Biochemist: The target is a bacterial inner membrane protein, or possibly one domain of it, with this sequence: MFKIAIGGQLNKNEIQDCLIKYGAGKITSDIFTDMDAAMKVKNGSFDYYVGACQSGAGGALAMAYALIGRDKCATIANALAQPSEANISQLIDQGKKAFGFTNDRVENSVKALCTVLLAEK

The binder is a nanobody of 118 residues, which starts as: QLQLVESGGGLVQAGGSLRLSCTASGSAEVMGWFRQGPGKEREFVASIRWSTGRIYYADSVKGRFTISRDNAKNTLYLQMNSLKSEDTAVYYCAAYNYTSSGRLIQHWGKGTRVTVSS

Here is the predicted structure of the unmutated complex.
């Protein structure tokens, strides 16, 4: 059972709806400001941070960089690249806790993230 | 405590139709349907965000199932057409509402059984 803190700049309801769609009833989520979402992951209340912004994933991850640490953050999709399950699996194995993507990649990013998380029985 | 009451399950021939209903005891932000077939994990079927009407479907049911709502009755519907044997499952209503602290809490119904015979 995973708890996802939704932060970032944009599309927070869409991210939550996709987490419901692809989470198989095993993933819960709450919507926060980007600062609060980063704090919930920093203090261990939530397992992962996700967020979207309009261009580049840096805006989605600004507070996660500051509060969780840049070494625990990763961009998983943007205008130049679709998300990859293999890459996300590697990022999670490396201890990444915060994932950013552009708003045109929301459904595919959430789908790929959920697939990887649910495979980790 | 939000209560969800499903109805409409039953036995139906392949190719047939069935309509499920789920009445909620209060408001919800998102409502949807999940199902669990024999020996399988529970899977998403469809959802609707109550305030906007935005709808999502599992790929396996697109074009055959239609989710809809009646806001006045706090009731969610699932129209299931062109049923297949692989649609046999217990169908669960799910609802998501906010607590006073702003947390989104997931609630489940007891389920209604749908059996599709060939």
């Amino acid at each position: 059972m995973f708890k996802i803190a939704i932060g970032g700049q944009l599309n927070k309801n869409e991210i939550q709806d996709c987490l419901i769609k692809y989470g198989a009833g095993k993933i819960t989520s709450d919507i926060f400001t980007d600062m609060d979402a980063a704090m919930k992951v920093k203090n261990g209340s939530f397992d992962y941070y996700v967020g979207a912004c309009q261009s580049g994933a840096g805006g989605a991850l600004a507070m996660a960089y500051a509060l969780i640490g840049r070494d625990k953050c990763a961009t998983i999709a943007n205008a130049l690249a679709q998300p990859s399950e293999a890459n996300i699996s590697q990022l999670i194995d490396q201890g990444k806790k915060a994932f950013g993507f552009t708003n045109d990649r929301v459904e595919n990013s959430v789908k790929a993230l959920c697939t990887v998380l649910l495979a980790e029985k | 405590q939000l209560q969800l009451v499903e109805s409409g399950g039953g036995l139906v021939q392949a190719g047939g139709s069935l309509r499920l209903s789920c009445t909620a005891s209060g408001s919800a932000e998102v409502m949807g349907w999940f199902r669990q077939g024999p020996g399988k994990e529970r899977e998403f079927v469809a959802s609707i965000r109550w305030s906007t009407g935005r709808i999502y479907y599992a790929d396996s049911v697109k074009g055959r199932f239609t989710i809809s709502r009646d806001n006045a009755k706090n009731t969610l519907y699932l129209q299931m057409n062109s049923l297949k044997s692989e649609d046999t499952a217990v169908y669960y209503c799910a609802a998501y509402n906010y607590t006073s602290s702003g947390r989104l809490i997931q609630h489940w119904g007891k389920g209604t059984r749908v059996t599709v015979s060939s």

Where on the target does it sit?

Structural biologist: It covers a helix carrying target N13, Q16, D17, I20 and K21, the following loop from A24 to K26, and a strand from T28 to D30. Numbering runs sequentially along each chain and follows no antibody scheme. All the structures, and every verdict on whether a mutation helps or harms binding, are computed rather than measured.

Biochemist: The first mutant is I105L, in the nanobody's CDR3 loop. What does it do?

Structural biologist: It is predicted to boost binding, and becomes the current lead. Neither isoleucine nor leucine keeps a lasting contact with the target here, so the contacts don't explain the gain. Moving the branch point of the side chain may suit the loop's shape.

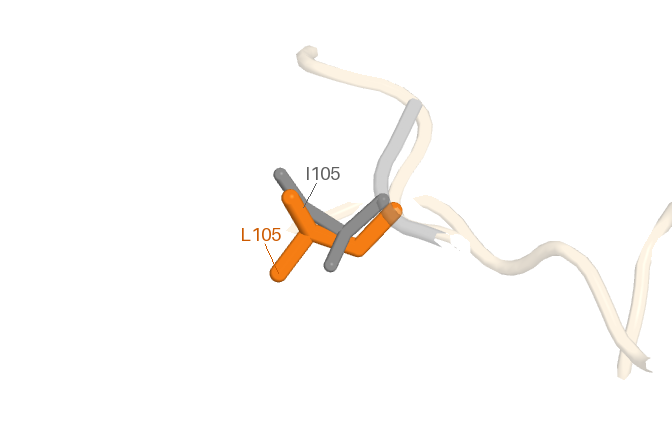
Binder mutation I105L, old side chain in gray and new in orange, with no target residue (blue in these close-ups) near enough to be drawn. Throughout, dashed lines are the polar contacts of just the one model drawn; the description keeps to bonds found in a majority of the models.

Biochemist: What about R49T, in CDR2?

Structural biologist: That is a large predicted loss, and it is not kept. Binder R49 lies against target N13 and D17, hydrogen bonds to Q16 and forms a salt bridge with D17. With threonine, the nanobody cannot be placed reliably on the target. A short, neutral side chain presumably lacks both the reach and the charge to hold that part of the helix.

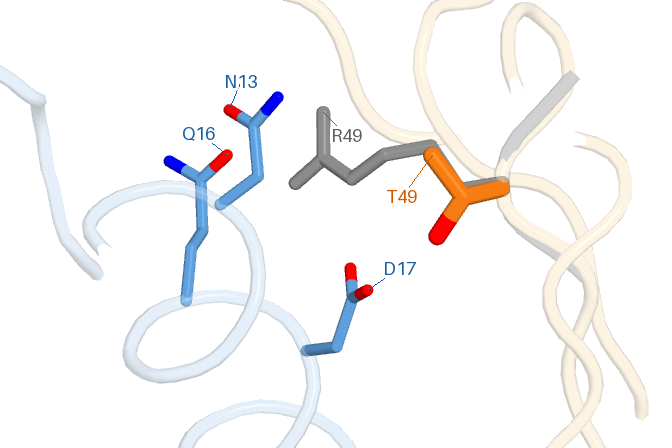
Binder R49T, overlaid on the earlier design's pose, beside target N13, Q16 and D17.

Biochemist: And its neighbor, W50Y?

Structural biologist: Predicted binding is improved, so Y50 joins L105 in the current lead. Neither ring has a persistent partner on the target. The smaller, more polar tyrosine might sit better in the loop beside binder R49, but that is only an inference.

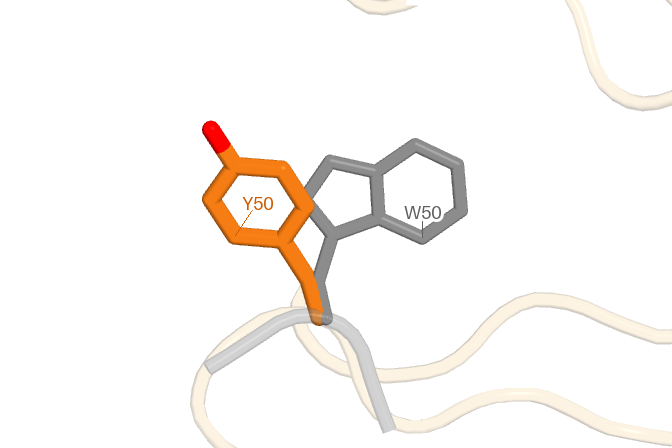
Binder W50Y, with no target residue close enough to show.

Biochemist: How does E29D, in CDR1, fare?

Structural biologist: It is predicted to diminish binding, and E29 stays. The mutation keeps the charge and removes one methylene, and neither acid engages the target steadily. Elsewhere, binder Y98 gains a hydrogen bond to target Q16, while binder R49 loses one it makes to target N13 in the current lead. The cost may therefore be indirect.

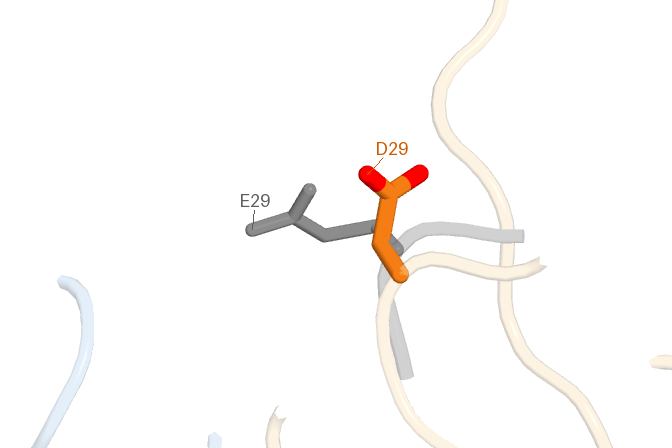
Binder E29D, with no target residue within drawing distance.

Biochemist: What happens with Y56F, just after CDR2?

Structural biologist: Predicted binding is reduced, so the tyrosine is retained. Both rings rest against target D17, C18 and K21, and in the mutant binder R54 even adds a contact with target E14 and a salt bridge to D17. These contacts don't account for the loss. Perhaps the hydroxyl suits such charged surroundings better than a bare ring does.

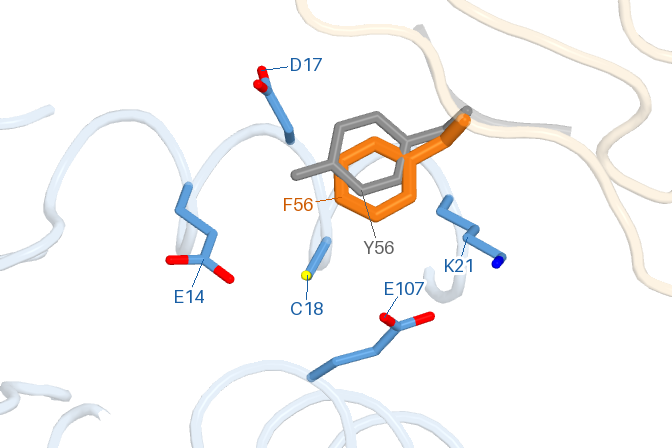
Binder Y56F among target E14, D17, C18 and K21.

Biochemist: Back at binder position 49, what does R49I give?

Structural biologist: A large predicted loss, which leaves the current lead as it is. Arginine offers hydrogen bonds to target N13 and Q16 along with the salt bridge to D17, whereas the isoleucine mutant has no dependable binding mode. Hydrophobic bulk apparently cannot stand in for that polar network.

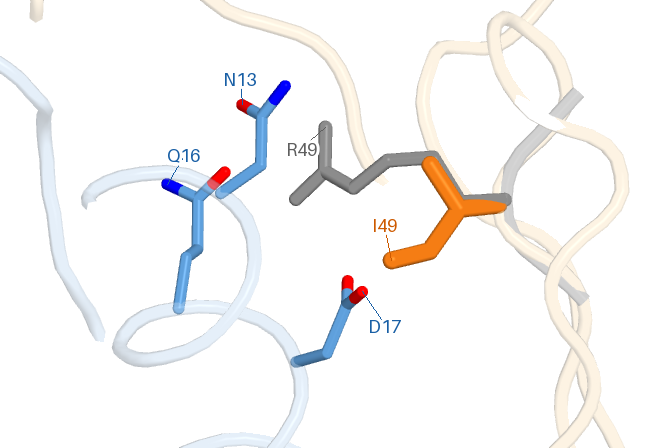
Binder R49I, superimposed on the earlier design's pose, with target N13, Q16 and D17.

Biochemist: And Y96V, near the start of CDR3?

Structural biologist: Predicted binding falls sharply, and the mutant is dropped. Binder Y96 leans on target I20, a hydrophobic spot on a largely polar helix, which binder V30 and F44 also touch. With valine, no convincing complex emerges. It is probably too short to do the ring's share of covering I20.

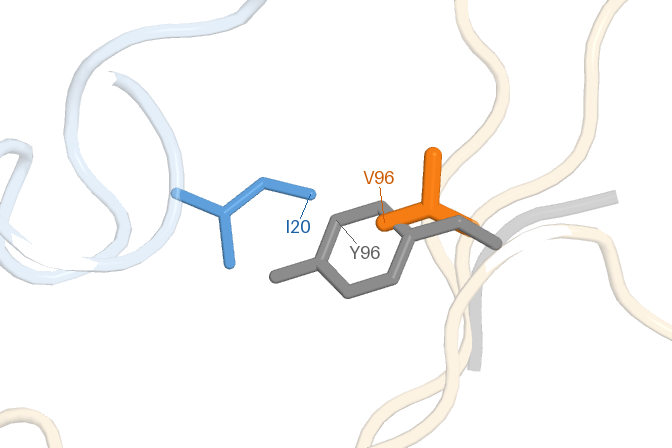
Binder Y96V, laid over the earlier design's pose, next to target I20.

Biochemist: R49T comes up again, now with Y50 beside it. What is the result?

Structural biologist: Again it is predicted to diminish binding greatly, and R49 stays. The mutant's position on the target is uncertain, with nothing evident to replace arginine's bonds to target N13, Q16 and D17. The need for arginine seems to hold with either aromatic neighbor.

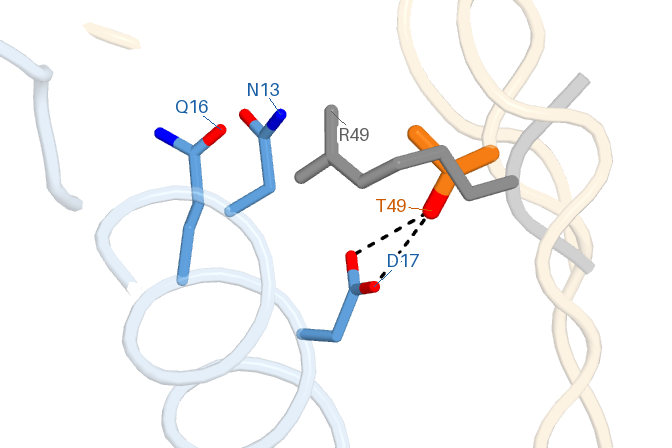
Binder R49T with target N13, Q16 and D17.

Biochemist: What does L104K do in CDR3?

Structural biologist: It brings a large predicted loss and is discarded. Binder L104 nestles against target Q16, and its backbone hydrogen bonds to target D30, so it spans helix and strand. Lysine only grazes S29 and D30, and binder R49 loses its hydrogen bond to target N13. Leucine's compact, nonpolar side chain probably helps seat the backbone against the strand.

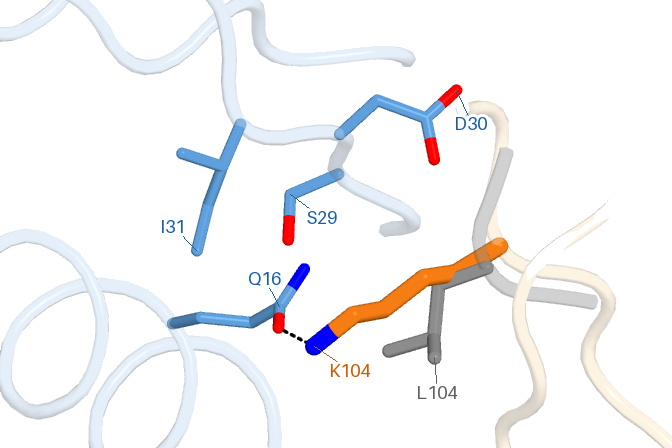
Binder L104K near target Q16, S29, D30 and I31.

Biochemist: How about Y96V and R103N together, both in CDR3?

Structural biologist: Predicted binding is greatly reduced, and neither is carried forward. In the current lead, binder Y96 touches target I20, while binder R103 lies against target D30 and forms a salt bridge with it, close to the like charge of target K3. The double mutant has no trustworthy placement. Y96V does that much damage alone, so this says little about R103N.

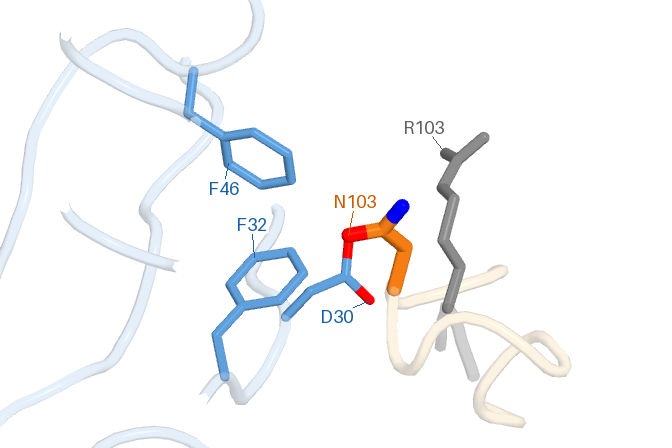
Binder R103N from the double mutant, overlaid on the earlier design's pose, with target D30, F32 and F46.

Biochemist: What comes of L104E?

Structural biologist: This is predicted to diminish binding severely, so leucine remains. Glutamate trades leucine's contacts with target Q16 and D30 for a contact with T28 and a hydrogen bond to the S29 backbone. Binder Y98 now meets target Q16, but binder R49 loses its hydrogen bond to N13, and binder R103 no longer lies against D30 or near K3. Since both charges fare badly at 104, the position seems to prefer a nonpolar side chain.

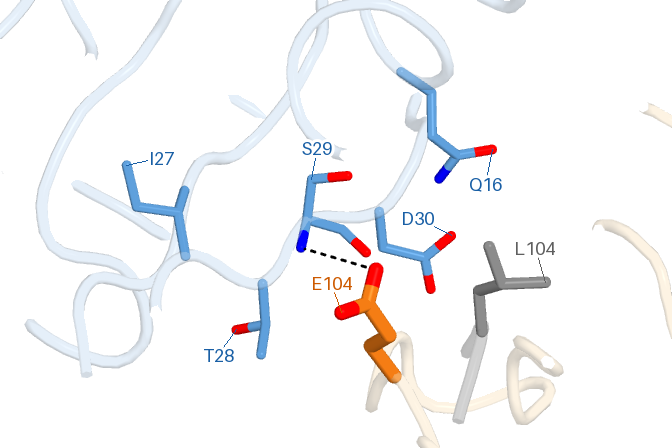
Binder L104E beside target Q16, I27, T28, S29 and D30.

Biochemist: And R103Y on its own?

Structural biologist: The predicted loss is large, and the current lead stands. Tyrosine would relieve any repulsion from target K3, but it cannot form arginine's salt bridge with target D30, and the mutant finds no well-defined pose. The lost charge or the rigid, bulky ring could be responsible, and this mutant cannot separate them.

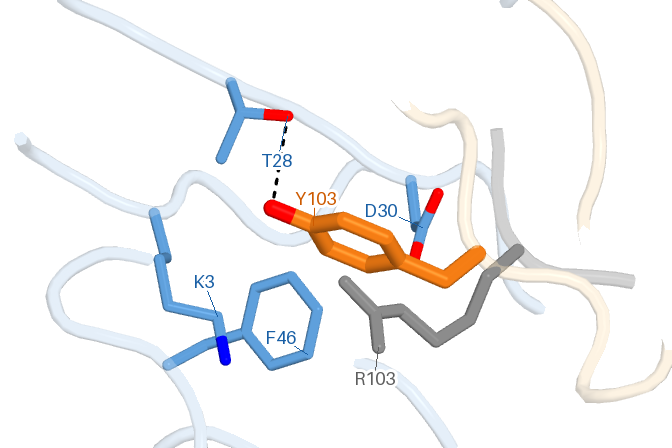
Binder R103Y with target K3, T28, D30 and F46.

Biochemist: What about V30I in CDR1 combined with N97R in CDR3?

Structural biologist: The pair gives a predicted gain, and both enter the current lead. Binder residue 30 touches target I20 before and after, while residue 97 makes no sustained target contact as either asparagine or arginine. Isoleucine's extra carbon may fit more snugly against I20, or arginine may influence the loop. Neither is tested alone, so neither can take the credit.

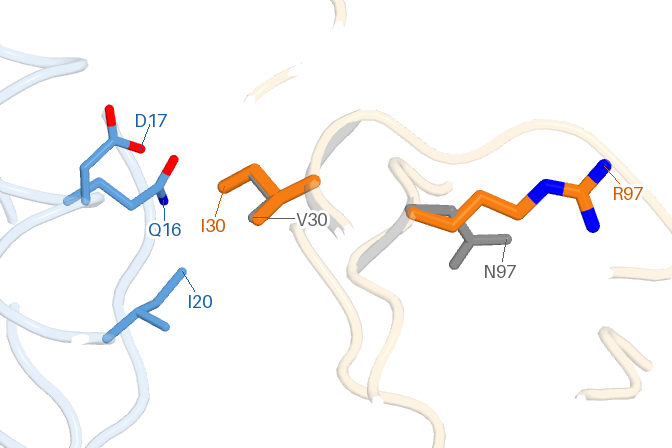
Binder V30I and N97R, with target Q16, D17 and I20.

Biochemist: How does the CDR3 pair Y98L and R103N turn out?

Structural biologist: Predicted binding is essentially unchanged, and the pair is not adopted. Binder Y98 only brushes target Q16, and leucine has no regular partner. In this lead, binder R103 lies against target D30 and near K3, without the earlier salt bridge; asparagine hydrogen bonds to D30 instead. A positive charge at 103 thus looks dispensable in this setting, although the two mutations could be offsetting each other.

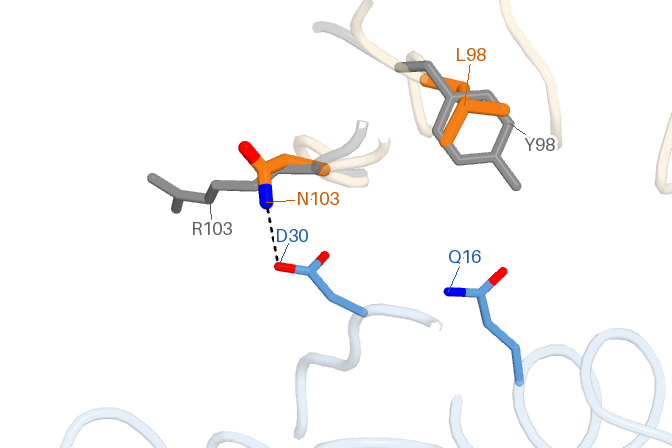
Binder R103N and Y98L, with target Q16 and D30.

Biochemist: What is the effect of Y96I?

Structural biologist: Predicted binding drops steeply, so Y96 is kept. Where tyrosine sits against target I20, the isoleucine mutant yields no reliable arrangement of the two proteins. Taken with valine, this suggests that hydrophobicity is not enough, and that the ring's length or flat face matters.

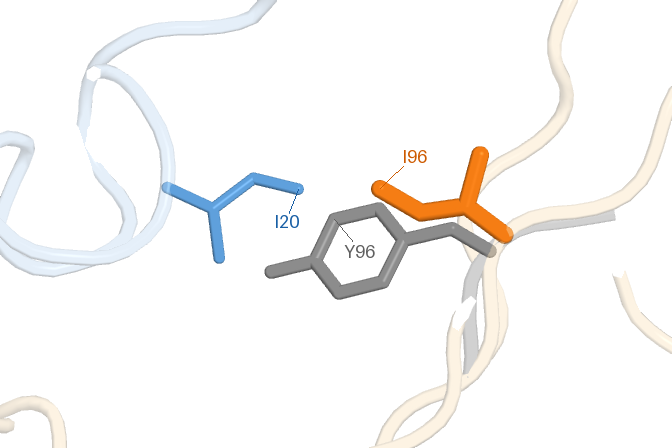
Binder Y96I, superimposed on the earlier design's pose, beside target I20.

Biochemist: And I30Y, in CDR1?

Structural biologist: It is a large predicted loss, and I30 stays. Tyrosine still touches target I20 and also reaches D17, but binder F44 loses its own contact with I20. The ring probably crowds a space that accommodates valine or isoleucine, so one residue's added contact comes at another's expense.

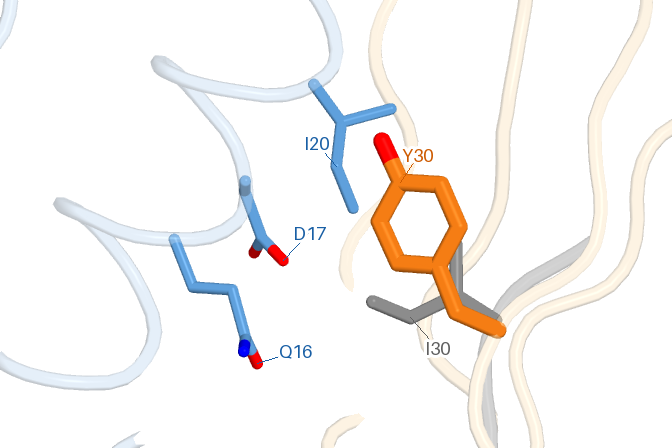
Binder I30Y next to target Q16, D17 and I20.

Biochemist: What does R54K do in CDR2?

Structural biologist: It leaves predicted binding about the same, and the current lead keeps R54. Arginine and lysine both make only glancing contact with target D17, which fits a peripheral position where either will serve. Binder R103 also comes near the like charge of target K40, with no evident net cost.

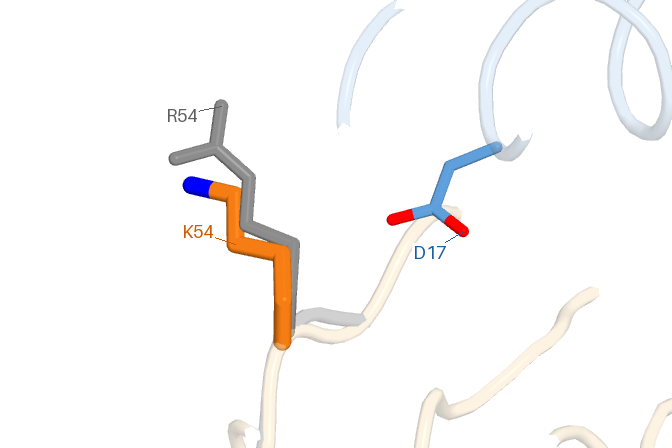
Binder R54K near target D17.

Biochemist: Which design comes out best overall?

Structural biologist: The one carrying V30I, W50Y, N97R and I105L. Its predicted binding is far better than the starting design's, and its interface is modelled with confidence. Its sequence is: QLQLVESGGGLVQAGGSLRLSCTASGSAEIMGWFRQGPGKEREFVASIRYSTGRIYYADSVKGRFTISRDNAKNTLYLQMNSLKSEDTAVYYCAAYRYTSSGRLLQHWGKGTRVTVSS

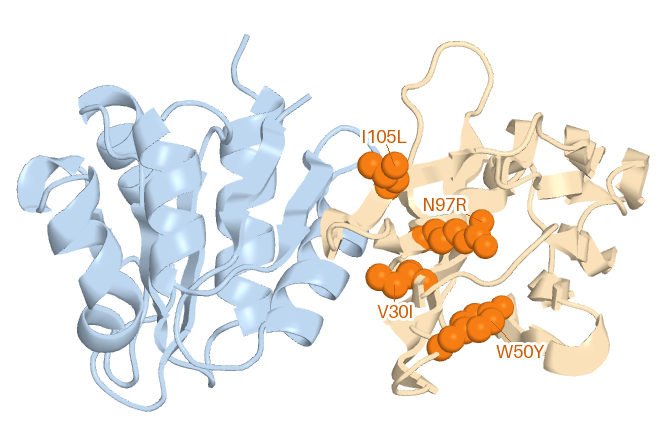
The whole final complex, with the target in pale blue, the binder in pale orange and the side chains that differ from the start as orange spheres.

Biochemist: So what does this target want from a binder?

Structural biologist: The predictions favor a hydrophobic cluster around target I20, with polar contacts on either side. The cluster takes tyrosine at binder 96, a modest aliphatic side chain at 30, and F44. Binder 49 calls for arginine, which reaches target N13, Q16 and D17 at once, and binder 56 does better with tyrosine than phenylalanine against D17 and K21. At the strand, leucine is favored at binder 104, while 103 seems to accept arginine or, alongside Y98L, asparagine as a partner for target D30.

The modelled interface also has binder F34 against target A24 and G25, binder E41 in a salt bridge with K26, and a backbone hydrogen bond from binder Y57 to K21. Like F44, these are untested by mutation.

The predictions argue against short branched residues at binder 49 or 96, a charge at 104, tyrosine at 30 or 103, and, less strongly, aspartate at 29. They favor preserving the central contacts and adjusting the residues beside them, since most of the retained mutations have no steady contact with the target.